The binder covered a largely helical patch on an ABC transporter substrate-binding protein from Eubacteriales, together with the adjoining loops. All structures and binding effects described here were predicted by computation, not measured in experiments.

Target sequence: MSVLVLGGHECMEKDYKSLLREKGYNTKIYTKMPSGLKKRIGNPDAIVLLMSTISHSMAELAIRDAKRKKIPVIKVKNSSKEAFYDCIKDIDKCVGDCSQCKLKCRS

Starting binder sequence: PAEMVYNYLVRKFGVRELMEIARQEGSFEIMTGLAELALEEMGFDVDEPENKEFAKRVASFAIERLRALN

Predicted starting complex, target first:
């Protein structure tokens, strides 16, 4: 099972990966807009957007592609380790049922 | 017509972010995606080949305009 994380701080990548690994997810992270973002999104089981650090254009492109592919999107308002954990602790509910993935961890 | 979509992009994302996109690697591909997003929001079906081609023209127009800015 895989999760794509967009945004965040480069120095936090290990923390994001570690927290998702505890839930059994392999994690790919892009902290900056890569060339060919559309191709790099692929078909993960969920996409996590770290809204405080992601560029507006990257967020909009990712949301558009996720909607077309019916991939659940989780928006995390804060890029801190604690905020990330609070949003993803119930990620299994989103992966199993896209309609239940309306959890917005914007606190 | 391409200018109208470009103005929409500037209003939505701001000129500063668009200027950065226009100067990075893969700028045409990224800007094409943004143009398609803008056209969808304006009510166009971007799966139609004519609208996909128009999005590419918007991207070229936008990149040329953005790279001319200081």
């Amino acid at each position: 099972m895989s999760v794509l994380v967009l945004g965040g701080h480069e120095c936090m990548e290990k923390d994001y990966k570690s927290l998702l690994r505890e839930k059994g997810y392999n994690t790919k992270i892009y902290t900056k807009m890569p060339s060919g973002l559309k191709k790099r999104i692929g078909n993960p089981d969920a996409i996590v957007l770290l809204m405080s650090t992601i560029s507006h254009s990257m967020a909009e492109l990712a949301i558009r592609d996720a909607k077309r592919k019916k991939i659940p999107v989780i928006k995390v308002k804060n890029s801190s380790k604690e905020a990330f954990y609070d949003c993803i602790k119930d990620i299994d509910k989103c992966v199993g049922d896209c309609s239940q993935c309306k959890l917005k961890c914007r606190s | 017509p391409a200018e109208m979509v470009y103005n929409y992009l500037v209003r939505k994302f701001g000129v500063r972010e668009l200027m950065e996109i226009a100067r990075q690697e893969g700028s045409f591909e990224i800007m094409t995606g943004l143009a398609e997003l803008a056209l969808e929001e304006m009510g166009f079906d971007v799966d139609e080949p004519e609208n996909k081609e128009f999005a590419k023209r918007v991207a070229s127009f936008a990149i040329e305009r953005l790279r001319a800015l200081n």

In the starting model, binder Lys12, Phe13 and Glu17 gathered around target His56 and Ser57. The binder's third helix ran from target Met33, past Glu60 and Leu61, to Arg64 and Arg68. Each mutant was compared with the best design up to that point, called the parent sequence.

## E36D and D45N

With E36D and D45N in place, the binder was predicted to outperform the parent sequence. In helix 3, the shorter Asp36 kept the salt bridge to target Arg64 and added a backbone hydrogen bond with it, although binder Asp47 lost its bridge to target Arg68. Loop position 45 made no lasting contact either way. Both replacements were carried forward.

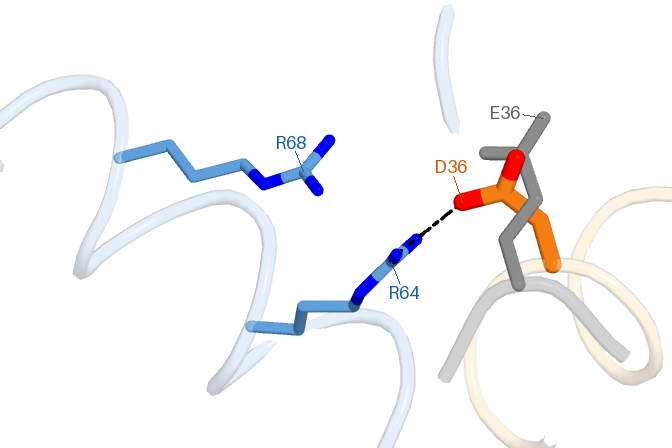
E36D beside target Arg64 and Arg68, with the old side chain gray, the new one orange and target residues blue. These views use one predicted model apiece and draw its polar contacts as dashes; the text counts only contacts that most of the models share.

## G26M and E29D

G26M with E29D destabilized the modelled complex. Met26, in a binder loop, settled against target Ser35, but Asp29 in helix 3 lost the hydrogen bond that glutamate had made to the backbone of target Gly36. Shorter reach or the loss of a flexible glycine may have been responsible. Neither replacement was kept.

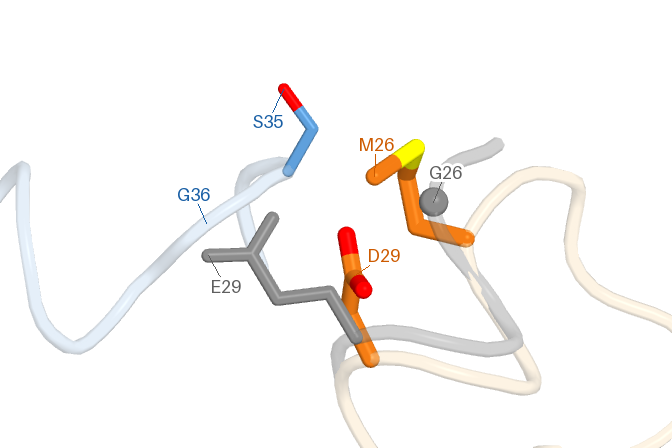
E29D and G26M near target Ser35 and Gly36.

## E20D and G33D

For E20D and G33D, the computed verdict was a gain. Position 20, in helix 2, stayed clear of the target. In helix 3, Gly33 had only grazed target Leu61 and Arg64, whereas Asp33 packed against Leu61, and binder Ile30 now also reached target Ser35. Filling the space beside glycine plausibly helped, though it was not tested alone. Both replacements joined the parent sequence.

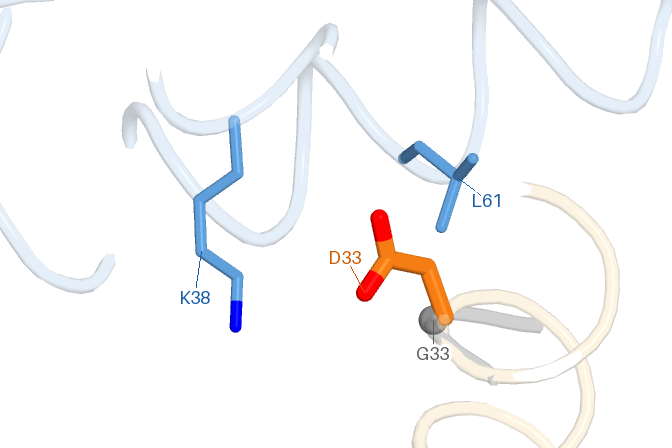
G33D with target Lys38 and Leu61.

## D33E and L37V

Introduced together, D33E and L37V gave a predicted affinity that was severely compromised. Glu33 still lay against target Leu61, but Val37, in helix 3, no longer touched it as leucine had. Binder Asp36 lost its backbone hydrogen bond with target Arg64, and binder Glu40 its bridge to Arg68. The smaller valine may have seated the helix poorly. The pair was discarded.

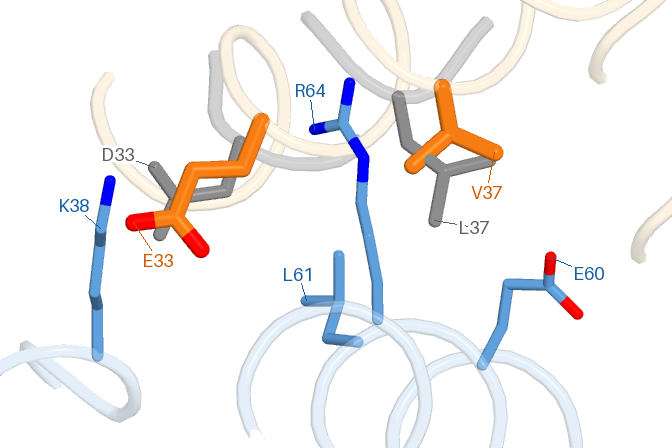
L37V and D33E with target Lys38, Glu60, Leu61 and Arg64.

## Q24G and I30T

Q24G and I30T left predicted binding about where it was. Gly24, in a binder loop, gave up a hydrogen bond to the backbone of target Met33, while Thr30 kept its contact with Met33 but not Ser35. A new salt bridge from binder Glu29 to target Lys39 may have compensated. The parent sequence was retained.

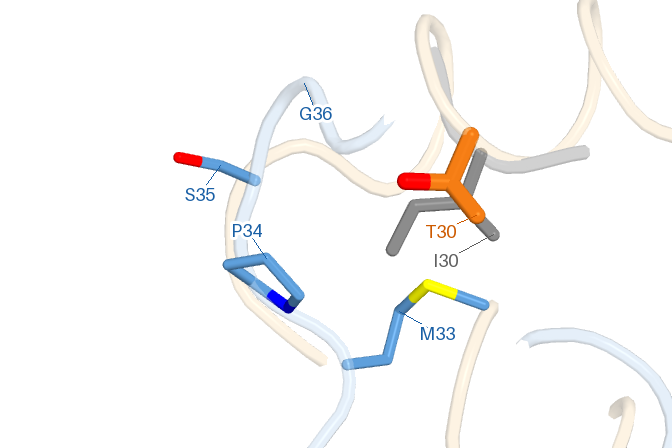
I30T beside target Met33, Pro34, Ser35 and Gly36.

## N45D and A62S

The mutant carrying N45D and A62S roughly matched the parent sequence in the prediction and was not adopted. Neither loop position 45 nor position 62 in helix 4 engaged the target, before or after. That Asp45 could return without evident cost hinted that E36D had driven the first mutant's gain.

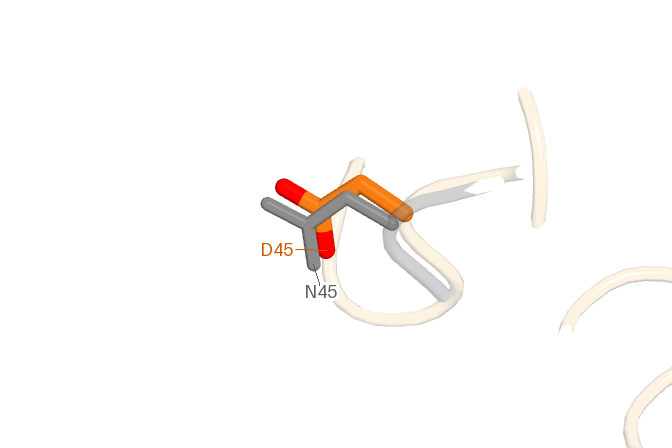
N45D, with no target residue close enough to be drawn.

## I30L and L34Y

I30L with L34Y greatly destabilized the modelled complex. In helix 3, Tyr34 kept leucine's packing on target Ser57 and Leu61 and added hydrogen bonds to Ser57. However, Leu30 left target Met33 and Ser35 and only brushed Leu61, while binder Gln24 and Asp36 lost their backbone hydrogen bonds. The bulky ring may have displaced the helix. Both replacements were dropped.

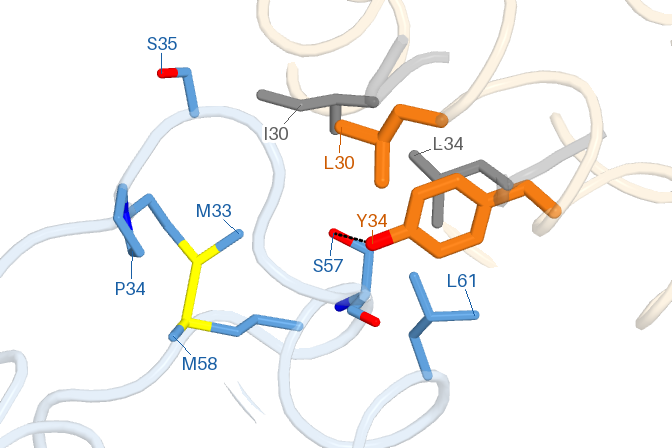
L34Y and I30L with target Met33, Pro34, Ser35, Ser57, Met58 and Leu61.

## L37I

L37I alone brought a large predicted loss and was rejected. Isoleucine touched the same target residues as leucine (Glu60, Leu61 and Arg64), yet binder Ile30 lost target Ser35, and binder Asp36 lost its backbone hydrogen bond with Arg64. Like valine, isoleucine branches close to the main chain, so shape, and not hydrophobicity alone, seemed to matter here.

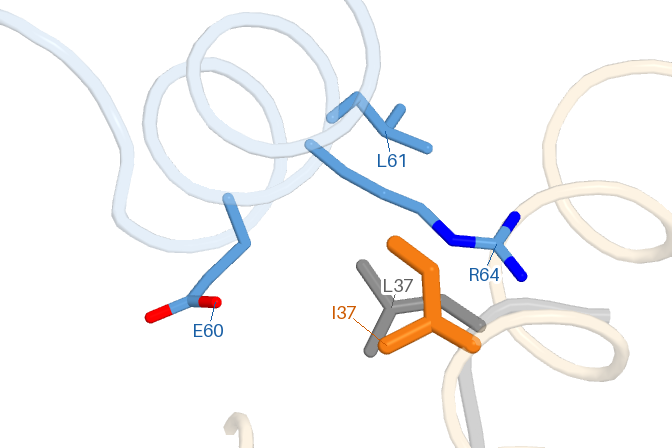
L37I against target Glu60, Leu61 and Arg64.

## D33G and D36E

Restoring two starting residues through D33G and D36E lowered the predicted affinity. Gly33 scarcely reached target Leu61, and binder Leu37 lost contact with it too. Glu36 kept the salt bridge to target Arg64 but not the backbone hydrogen bond. The returning bridge from binder Asp47 to target Arg68 evidently did not make up the difference, and both aspartates stayed.

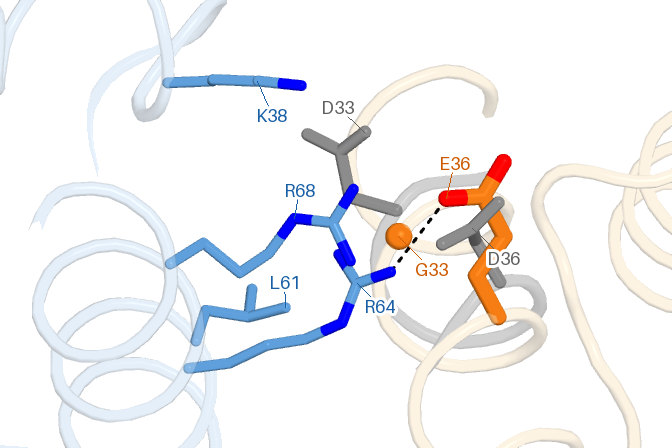
D36E and D33G with target Lys38, Leu61, Arg64 and Arg68.

## L37R and E40W

L37R and E40W shifted predicted binding very unfavorably, and the mutant could not be placed reliably on the target. In the parent sequence, Leu37 had supplied nonpolar packing and Glu40, a helical turn away, had bridged target Arg64 and Arg68. Removing that acid while adding a positive charge near the arginines probably suited the site badly. Neither replacement was kept.

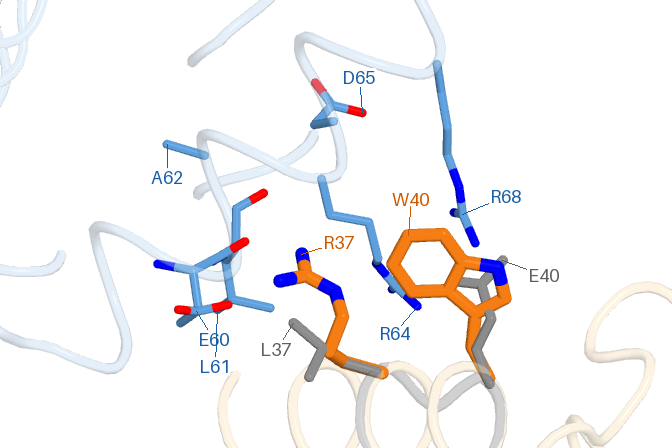
E40W and L37R laid onto the earlier design's pose, with target Glu60, Leu61, Ala62, Arg64, Asp65 and Arg68.

## R16Q

With R16Q in place, the binder was predicted to perform about as well as the parent sequence, which was retained. Neither residue at this helix 2 position held a contact with the target, which probably explained why the charge mattered little.

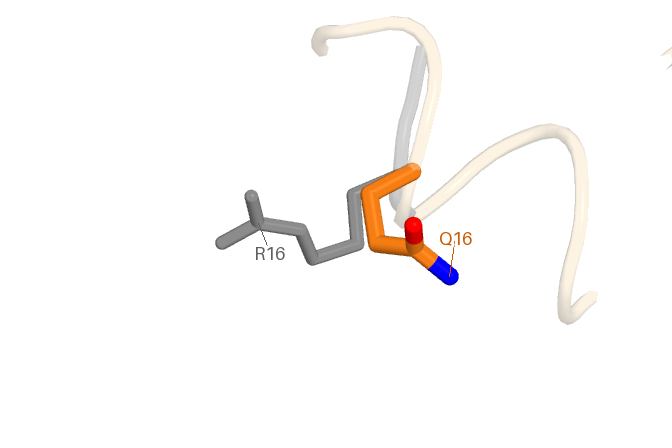
R16Q, with no target residue near enough to be shown.

## E17Q

E17Q made the modelled complex less stable and was set aside. Glu17, in helix 2, had hydrogen-bonded to target Ser57 and to the backbone of both His56 and Ser57, while packing against His56. Glutamine kept only the Ser57 bonds. A carboxylate offers two accepting oxygens and an amide only one, which may explain the difference.

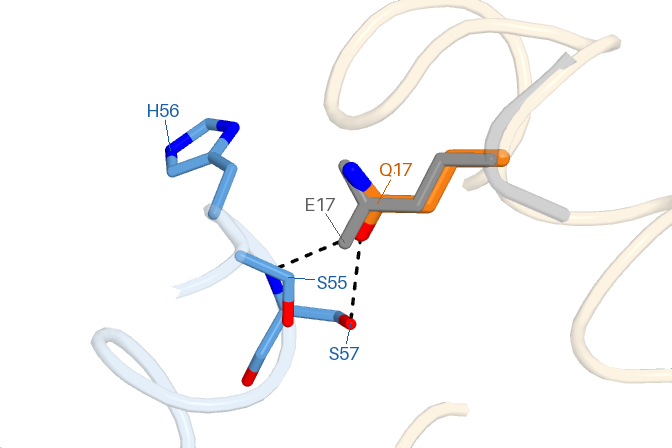
E17Q near target Ser55, His56 and Ser57.

## L34Y and E40M

For L34Y with E40M, the computed verdict was a heavy loss, and no dependable binding arrangement emerged. Tyrosine enlarged the side chain that had faced target Ser57 and Leu61, while neutral methionine could not replace Glu40's salt bridges to target Arg64 and Arg68. Either might have been to blame, and neither was retained.

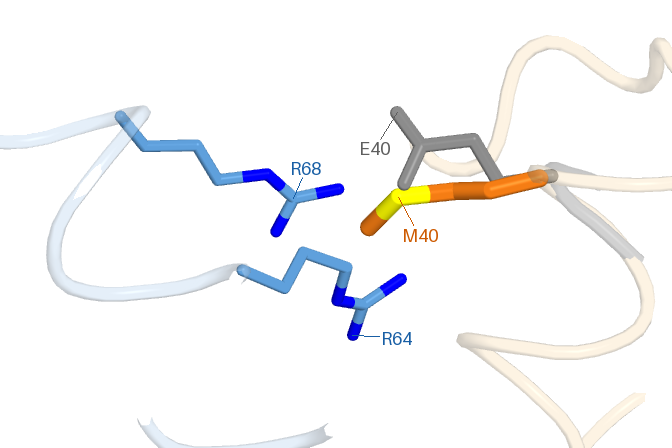
E40M laid onto the earlier design's pose, with target Arg64 and Arg68.

## I30L

Introduced by itself, I30L improved the predicted affinity and entered the parent sequence. Leu30 packed against target Met33 but no longer against Ser35, so the contacts did not explain the gain; leucine's greater preference for helices may have contributed. The result also pointed to Tyr34 as the cause of the earlier I30L and L34Y loss.

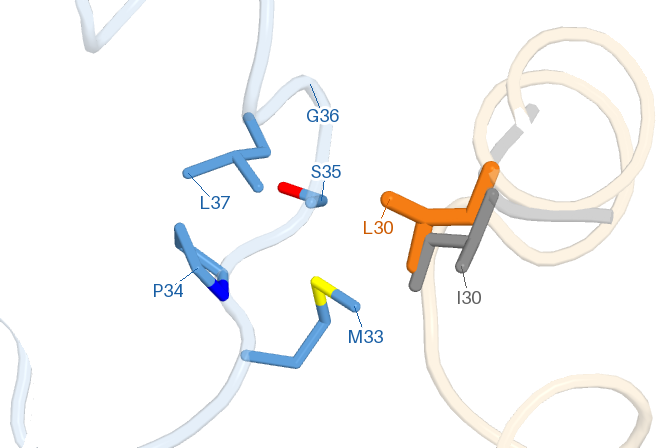
I30L with target Met33, Pro34, Ser35, Gly36 and Leu37.

## E17D

E17D shifted predicted binding sharply for the worse and was discarded. Aspartate kept the hydrogen bonds to target His56 and Ser57 but packed against Ser57 instead of His56. Binder Lys12 lost its packing and salt bridge with target Glu60, and binder Gln24 its hydrogen bond to target Met33. Making the same bonds with a shorter side chain may have pulled the binder out of position.

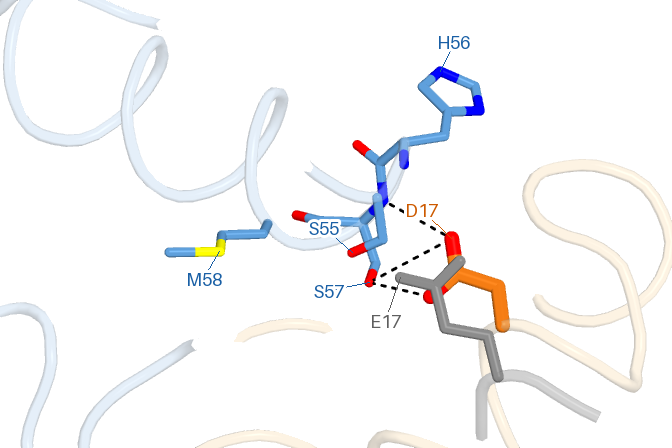
E17D with target Ser55, His56, Ser57 and Met58.

## L37Q and E40P

With L37Q and E40P in place, the binder was predicted to fall far below the parent sequence, and its position on the target was uncertain. Glutamine put a polar group where leucine had packed against target Glu60, Leu61 and Arg64. Proline removed the acid that had paired with target Arg64 and Arg68 and probably distorted helix 3. The pair was rejected.

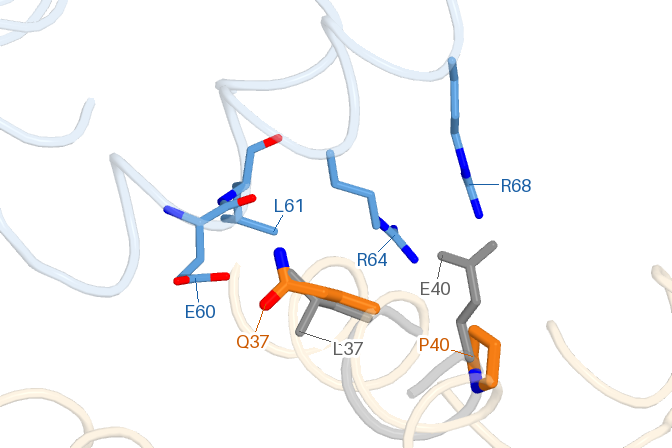
L37Q and E40P laid onto the earlier design's pose, with target Glu60, Leu61, Arg64 and Arg68.

## The resulting design

The best design combined E20D, I30L, G33D, E36D and D45N. It was predicted to bind far better than the starting binder, with a confidently modelled interface.

Final binder sequence: PAEMVYNYLVRKFGVRELMDIARQEGSFELMTDLADLALEEMGFNVDEPENKEFAKRVASFAIERLRALN

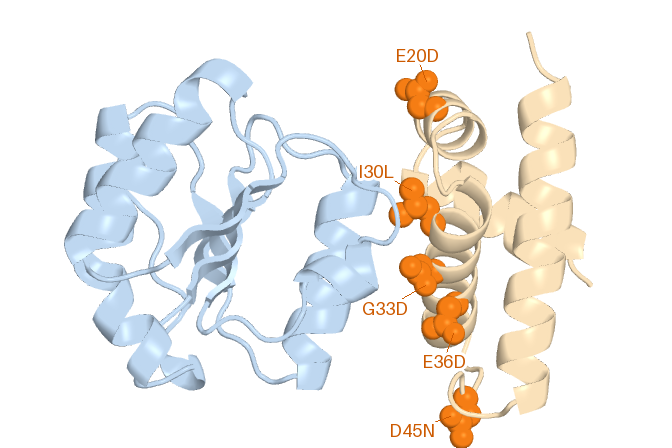
The whole final complex, with the target pale blue, the binder pale orange and side chains that differ from the start as orange spheres.

## What the target wants from a binder

The predictions favored leucines along helix 3: binder Leu30 against target Met33, Leu34 against Ser57 and Leu61, and Leu37 against Glu60, Leu61 and Arg64. Beside them they favored acids, with binder Asp36 meeting target Arg64 and Glu40 bridging Arg64 and Arg68, although Glu40 was never replaced alone. Aspartate appeared preferable to glycine at binder position 33, though its contact did not persist in the final model.

At target His56 and Ser57, the predictions favored both the charge and the length of binder Glu17. Binder Lys12 and Phe13 also held this region but were never varied, nor was Glu41, which remained close to the like charge of target Glu60.

The predictions argued against isoleucine at binder position 37, tyrosine at 34, and glutamine or aspartate at 17. Every other mutant that gave up Leu37 or Glu40 also fared far worse, even though polar replacements away from the interface were tolerated.